# Fitting a minibinder to a basic surface of RelB

A surface crowded with arginine and lysine poses an awkward chemical problem. These side chains are flexible and well hydrated, and a binder has to accommodate them while also fitting the nonpolar and aromatic residues in between. The site here was such a surface, on the bacterial protein annotated as addiction module antitoxin RelB.

Target sequence: MEPHFEILYHPDVPQKDLPRISGVDRSRICRAIEQKLAFFPHEFGAPLRHTLKGYWKLRVGDWRVIYKIQGKTLTILRIGRRREIYGT

Starting binder, a 70-residue helical miniprotein: MTLAERLIEMQNNGEIDLRQAYRIYRKETGKSAKQAMEDLAEAHVAVIGDSEQADELYMLLEVVASDEEQ

Here is the predicted structure of the unmutated complex.
């Protein structure tokens, strides 16, 4: 069975996002992308709404994978945790 | 209503996209990329009320800001 989508990464993901994530969490995230998003990204992910219509997210533990879909190409745009604006 | 809030409202209505909201805000205010992203995320909370999606907006604005630097 061939994957339904080609996975591309925005350059910031391997250069900025992934290096800041622990090895265990990084492995979980990469496995989810390969096993879920490459095959059924509309089924496993949730569409974003309002100002972010057209973007999608996948939750992996405390992490969020933000992506977009164009035809049979899926681009990973960001991987990150919930941000606290100005702290608490 | 602030400029950031008006831009978020326009973006929510489909009148402009994420990149346009960022560019207009930077041009009109002269603020740094970081401050513009913070102001737009705060405006999202004020106009839409969804703090989780405001965090996702900020994450995507970081992509926009990075692309604009290239």
């Amino acid at each position: 069975m061939e994957p339904h989508f080609e996975i591309l990464y925005h350059p910031d993901v391997p250069q900025k996002d992934l290096p800041r994530i622990s090895g265990v969490d990084r492995s979980r995230i990469c496995r989810a992308i390969e096993q879920k998003l490459a095959f059924f990204p509309h089924e496993f992910g949730a569409p974003l709404r309002h100002t972010l219509k057209g973007y999608w997210k996948l939750r992996v533990g405390d992490w969020r994978v933000i992506y977009k879909i164009q035809g049979k190409t899926l681009t990973i745009l960001r991987i990150g945790r919930r941000r606290e604006i100005y702290g608490t | 209503m602030t400029l950031a809030e008006r831009l978020i409202e326009m973006q929510n209505n489909g009148e402009i996209d994420l990149r346009q909201a960022y560019r207009i805000y930077r041009k009109e205010t002269g603020k740094s990329a970081k401050q513009a992203m913070e102001d737009l995320a705060e405006a999202h909370v004020a106009v839409i009320g969804d703090s989780e999606q405001a965090d996702e907006l900020y994450m995507l604005l970081e992509v926009v800001a990075s692309d604009e630097e290239q």

All structures and binding changes described here were predicted by computation, and none was observed in an experiment. Each variant made one change to the current lead, initially the starting binder, and was compared with it.

## The middle of helix 4

E56D shortened the binder's Glu56, which lay against the target's Leu48 and Lys57 and formed salt bridges with Lys57 and Arg64. The predicted effect was to reduce binding, and the change was dropped. Aspartate kept the same partners, though the binder's Asp55 lost its salt bridge to the target's Arg82. The shorter side chain may have needed a small adjustment of the helix to reach them.

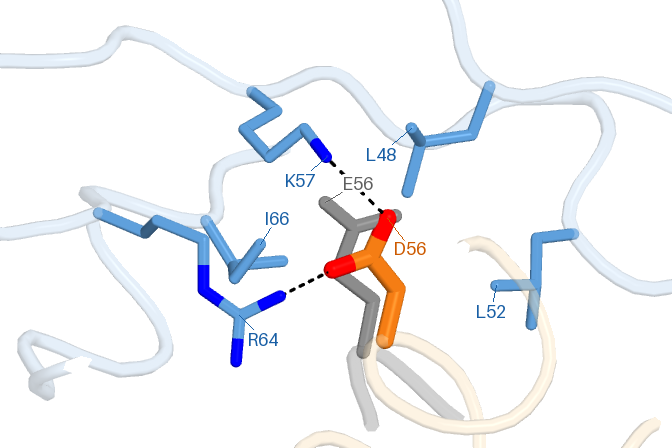
E56D beside the target's Leu48, Lys57 and Arg64, with the old side chain in gray, the new one in orange and target residues in blue. The close-ups each come from a single predicted structure, whose polar contacts are dashed; only those that persist from model to model count as bonds in the text.

M59L replaced a methionine that rested on the target's Ile66, Arg78 and Gly80. Predicted binding went down, so methionine stayed. Leucine still met Arg78 and Gly80, and its backbone hydrogen-bonded to Arg78, but it no longer touched Ile66. A shorter, branched side chain probably followed this surface less well.

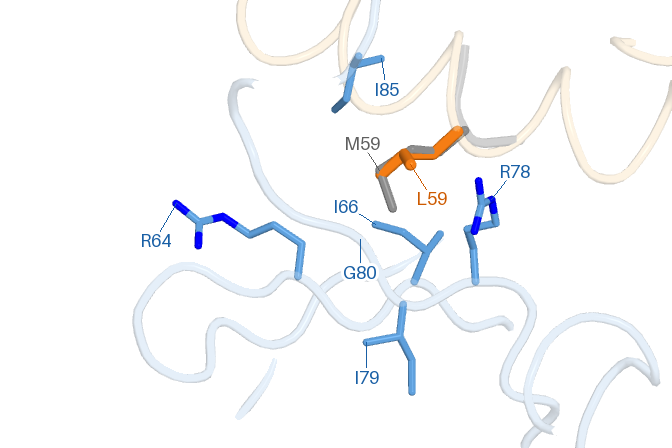
M59L with the target's Ile66, Arg78 and Gly80.

E56K reversed the charge of the glutamate paired with the target's Lys57 and Arg64. It was predicted to leave a poorer binder and was set aside. The binder took up a different pose, with Lys56 against the target's Arg83, Glu84, Ile85 and Tyr86. Repulsion from its former partners was the likely cause.

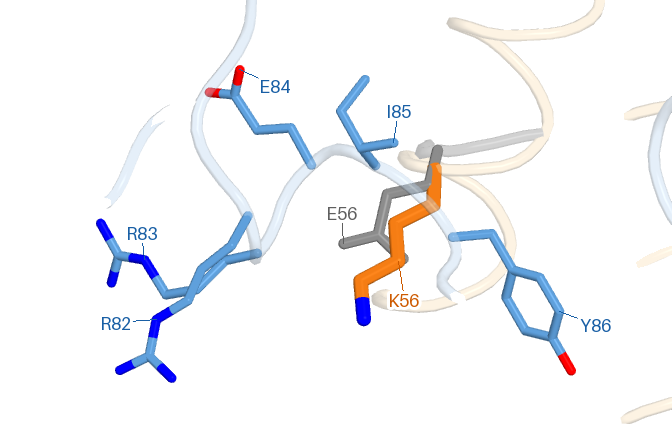
E56K near the target's Arg83, Glu84, Ile85 and Tyr86, with the old binder laid onto the new pose.

## Around the target's His50 and Thr51

Q53E put a charge on the binder's Gln53, which hydrogen-bonded to the backbone of the target's Arg49 and touched Leu52. The modelled hold on the target tightened, and this variant became the current lead. Glu53 lay against the target's His50 and hydrogen-bonded to it. That bond, with a negative charge close to Arg49, apparently outweighed the loss of the binder's Asp55 bridge to Arg82 and its Leu60 contact with Leu52.

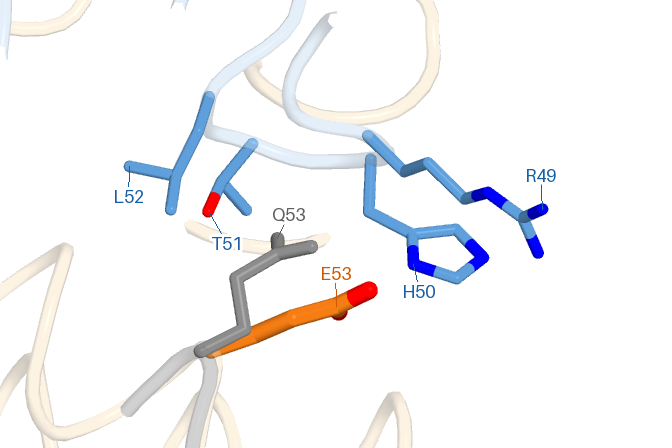
Q53E with the target's Arg49, His50 and Leu52.

H44N replaced a helix 3 histidine that both hydrogen-bonded to the target's Thr51 and leaned on it. Predicted binding was judged far worse than the current lead's, and histidine was retained. Asn44 made no lasting contact, while the binder's Ile8 came away from Thr51 and its Asn12 from His50. The ring seemed to provide reach and bulk that supported the neighboring contacts too.

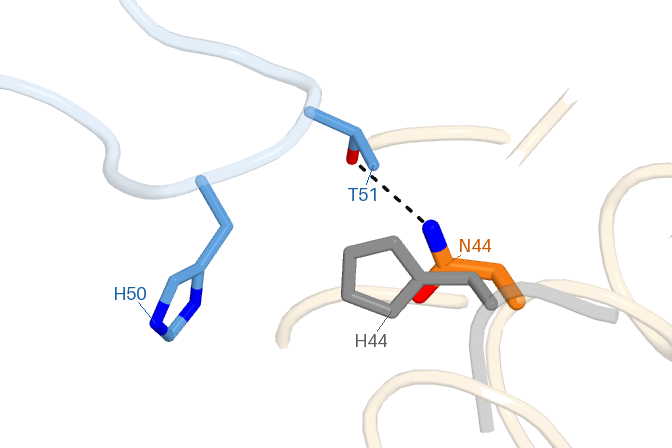
H44N with the target's His50 and Thr51.

## Late helix 4, opposite Arg78

E62I exchanged the glutamate that bridged to the target's Arg78 for a nonpolar, β-branched residue. The computed effect was a large reduction in binding, and the change was discarded. The complex could not be modelled with confidence, so no new contacts could be assigned. Leaving Arg78 without its acidic partner was a plausible reason.

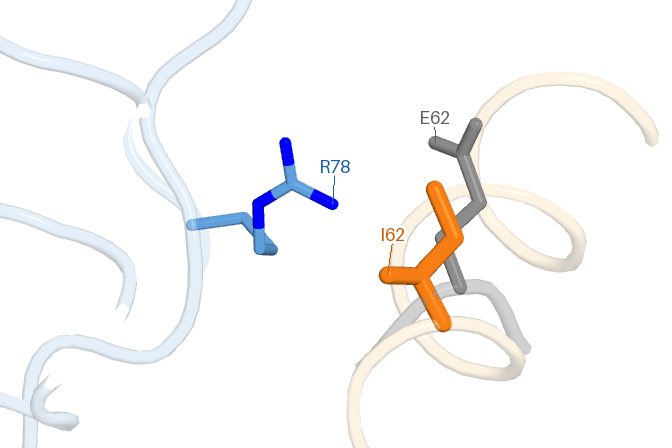
E62I with the target's Arg78.

## The side chains facing His50

I48T made the binder's Ile48, which sat against the target's His50 from helix 3, smaller and more polar. Predicted binding went down sharply, so isoleucine stayed. Threonine still touched His50, and the binder's Asn12 and Glu53 even gained hydrogen bonds to the target's backbone. The contacts did not explain the drop, although threonine offers less nonpolar surface to cover a ring.

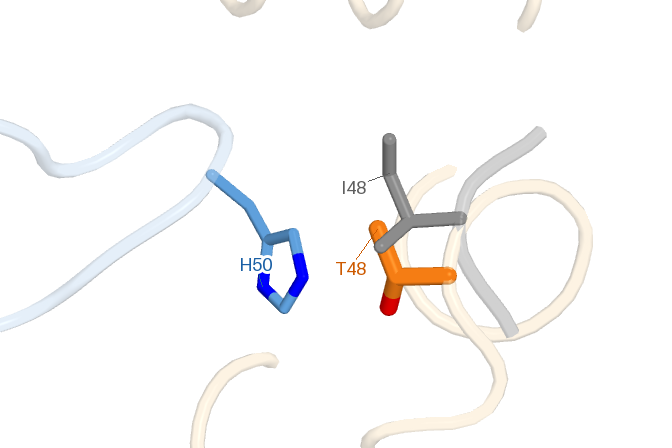
I48T with the target's His50.

E53Y put an aromatic ring in place of the glutamate hydrogen-bonded to the target's His50. It was predicted to leave a much poorer binder, and Glu53 was kept. Tyr53 lay against Arg49 and His50 without that bond, and among other shifts the binder's Glu52 lost its salt bridge to the target's Arg59. Ring contact was apparently no substitute for a carboxylate here.

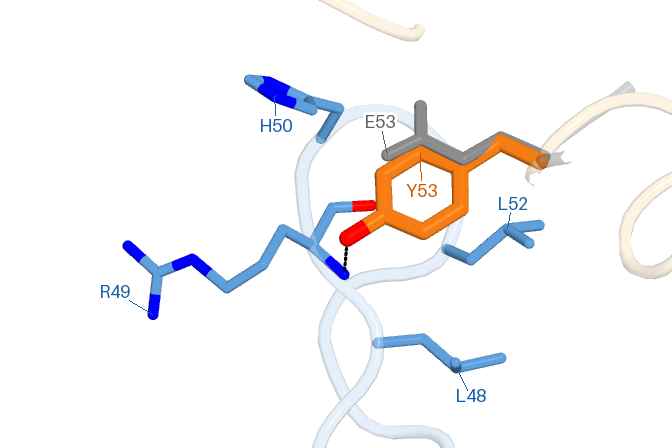
E53Y with the target's Arg49 and His50.

## The end of helix 4, opposite His10

D67F replaced the aspartate that hydrogen-bonded to the target's His10. The modelled hold loosened greatly, and the change was not kept. Phenylalanine touched His10 but could not form the bond, and new contacts from the binder's Ala41 and Tyr58 to the target's Tyr86 did not compensate. This edge of the site probably suited a polar partner better.

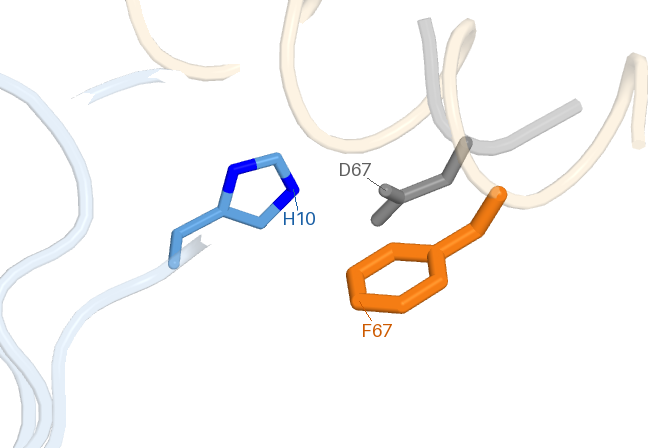
D67F with the target's His10.

## The acidic stretch and its neighbors

D55E lengthened the binder's Asp55, which in the current lead only rested against the target's Ile85. Predicted binding was judged better, and the Q53E/D55E design became the current lead. Glu55 formed a salt bridge with the target's Arg64, and the binder's Asp50 regained one with Arg49. The extra methylene likely brought the charge within reach of Arg64.

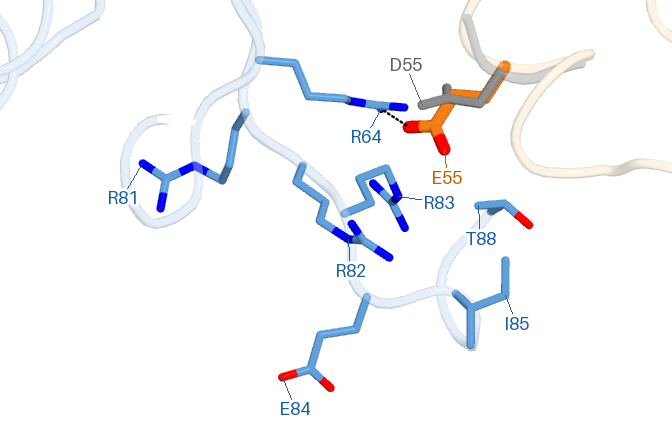
D55E with the target's Arg64, Arg82 and Ile85.

E56D was tried again in this background, where Glu56 touched the target's Leu48 and bridged to Lys57 and Arg64. It did essentially nothing to predicted binding, and the current lead stood. Asp56 kept the Lys57 bridge and touched Ile66, but let go of Leu48 and Arg64. With Glu55 now available to Arg64, length at position 56 may have mattered less than before.

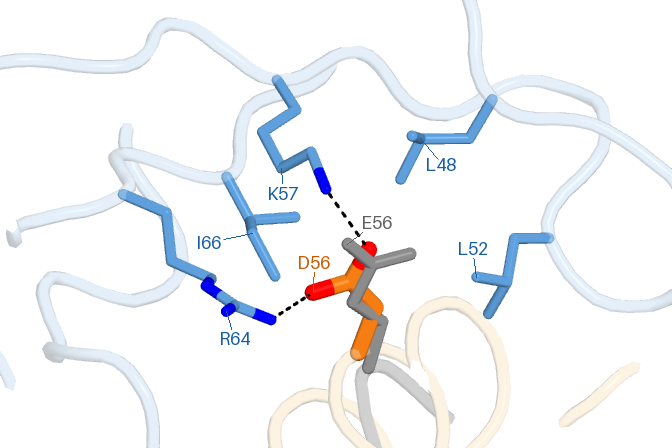
E56D with the target's Leu48, Lys57, Arg64 and Ile66.

E53S cut back Glu53, which by now bridged to the target's Arg49 as well as bonding to His50 and lying against it. Predicted binding fell steeply, so glutamate stayed. Serine only grazed the target's His50 and Leu52. Taken with glutamine and tyrosine, this suggested that the position needed reach and negative charge together.

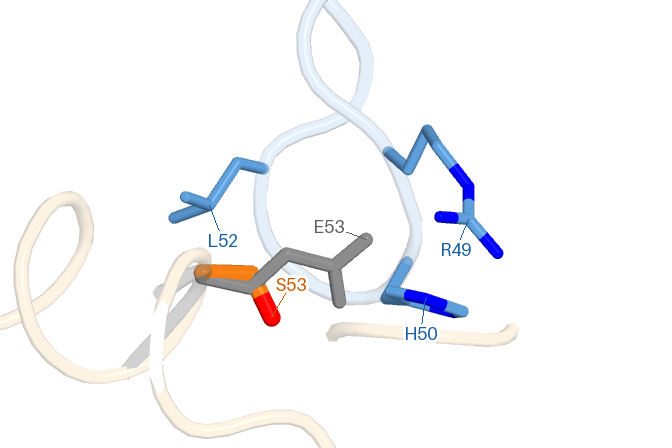
E53S with the target's Arg49, His50 and Leu52.

E56K was also repeated, again replacing the acid that faced the target's Lys57 and Arg64. Against the current lead it was predicted to leave a far poorer binder, and it was dropped. This time no reliable bound arrangement emerged. Both lysine variants pointed to a positive charge being unwelcome among these basic residues.

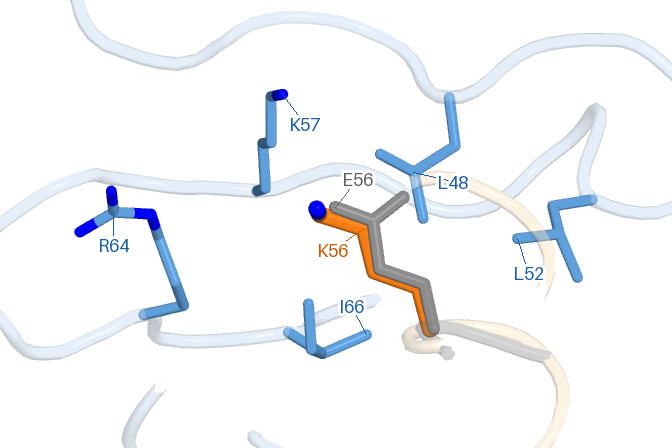
E56K with the target's Lys57 and Arg64.

M59I introduced a β-branch at Met59, which touched the target's Ile66 and Arg78 and hydrogen-bonded to Arg78 through its backbone. The modelled hold loosened markedly, and methionine was retained. Isoleucine kept only the packing against Arg78, while the binder's Glu55 lost its Arg64 bridge and its Leu60 left Leu77. As with leucine, branching seemed to fit badly, here badly enough to disturb the neighbors.

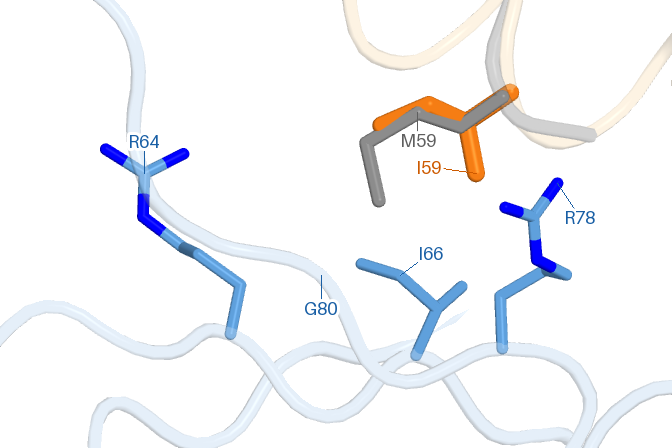
M59I with the target's Ile66, Arg78 and Gly80.

## Along the target's loop from Arg49 to Tyr55

Q11M replaced a helix 1 glutamine that lay on the target's Thr51 and hydrogen-bonded to its backbone. Predicted binding was judged better, and the change joined Q53E/D55E in the current lead. Met11 stayed against Thr51 without the hydrogen bond. A buried amide must give up its bonds to water, so a nonpolar chain of similar length may have covered the threonine at lower cost.

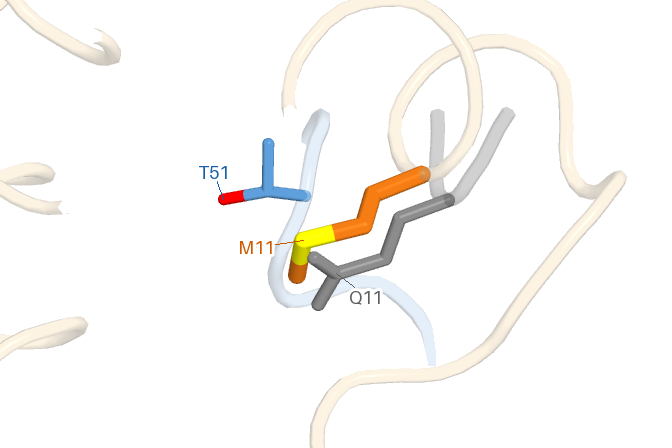
Q11M with the target's Thr51.

L57R put a long, positive side chain in place of the binder's Leu57, which rested on the target's Leu52. The computed effect was to reduce binding greatly, and leucine stayed. Arg57 touched the target's His50 and hydrogen-bonded to the backbone of Arg49 and His50. However, the Leu52 contact vanished, along with the binder's Glu53 bond to His50 and its Glu52 bridge to the target's Lys57. The new bonds probably did not repay those losses.

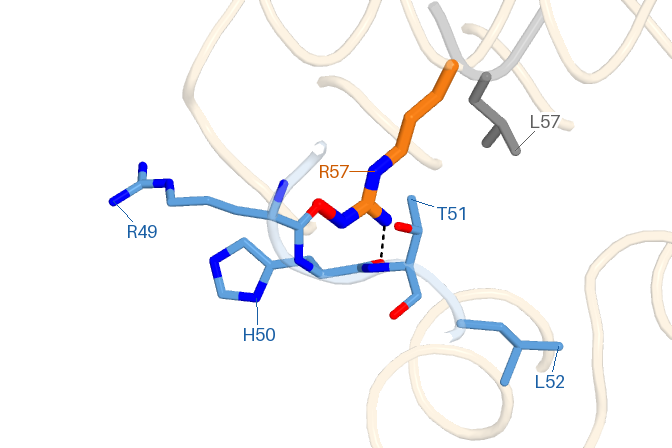
L57R with the target's Arg49, His50 and Leu52.

L18R changed a helix 2 leucine that only brushed the target's Tyr55. Predicted binding went far down, and the change was discarded. Arg18 lay against Tyr55 and hydrogen-bonded to it, so the contacts alone did not account for the result. Adding positive charge near a basic target, or losing a leucine that supported the binder's fold, could have contributed.

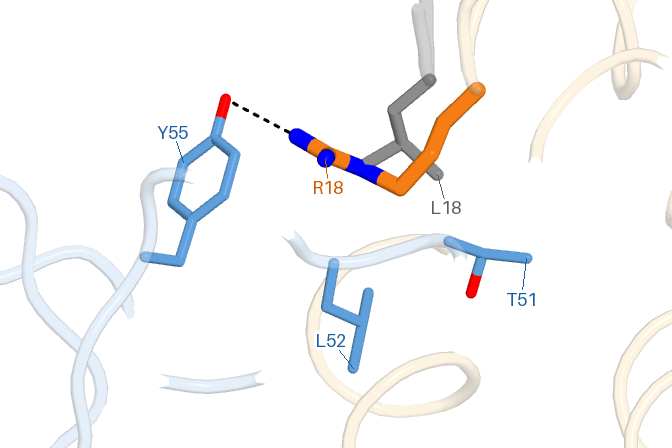
L18R with the target's Tyr55.

## Helix 4 near Tyr86

A54L enlarged the binder's Ala54, which made only glancing contact with the target's Tyr86. It was predicted to leave a much poorer binder, so alanine was kept. Leucine found no stable partner on the target, and the neighboring Glu53 shifted from lying against His50 toward Arg49. The added bulk may have unsettled the start of helix 4, though the contacts gave no clear cause.

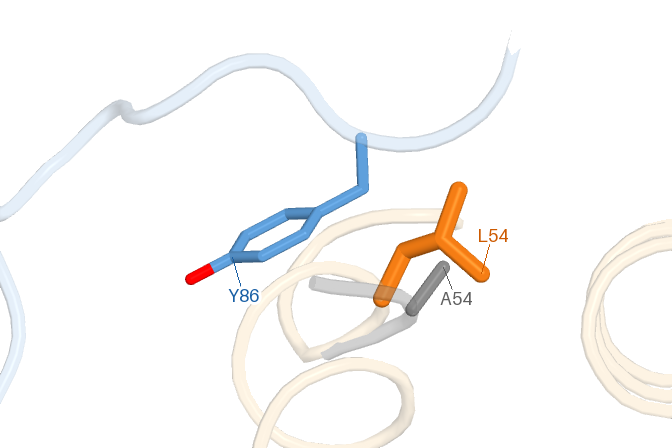
A54L with the target's Tyr86.

## What the target wants from a binder

The best design carried Q11M/Q53E/D55E. It was predicted to bind far better than the starting binder, with a confidently modelled interface.

Final sequence: MTLAERLIEMMNNGEIDLRQAYRIYRKETGKSAKQAMEDLAEAHVAVIGDSEEAEELYMLLEVVASDEEQ

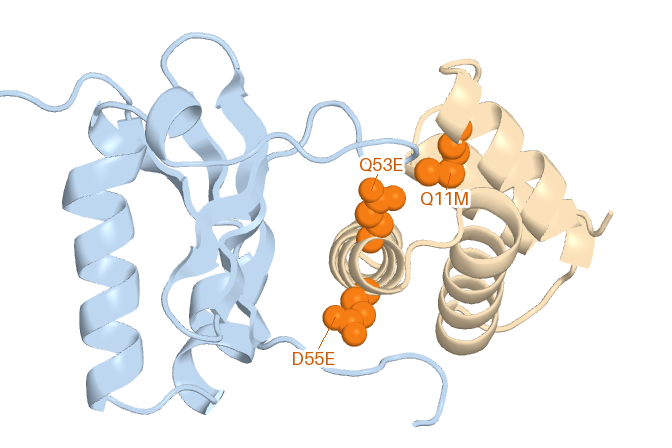
The final complex, with the target in pale blue, the binder in pale orange and the side chains that differ from the start as orange spheres.

Above all, the predictions favored acidic side chains along helix 4, long enough to reach their partners. On the binder, Glu53 served the target's Arg49 and His50, Glu55 served Arg64, Glu56 served Lys57 and Arg64, and Glu62 served Arg78. Aspartate was tolerated at position 56 only in the background carrying Q53E/D55E. Asp67 supplied a hydrogen bond to the target's His10. The binder's Asp50 and Glu52 also formed salt bridges but were never varied.

Between the charges, the predictions favored nonpolar side chains of the right shape: Met11 on the target's Thr51, Ile48 on His50, Leu57 on Leu52 and an unbranched Met59 along Arg78. The binder's His44 was preferred to asparagine at Thr51, where it combined packing with a hydrogen bond. Its Leu60 and Val63 contributed further packing but went untested.

The predictions argued against positive charge at binder positions 18, 56 and 57, against uncharged replacements for the acids at 53, 62 and 67, against branching at 59 and against leucine's bulk at 54. New hydrogen bonds were a poor guide on their own, since several variants gained them and were still predicted to bind much more weakly.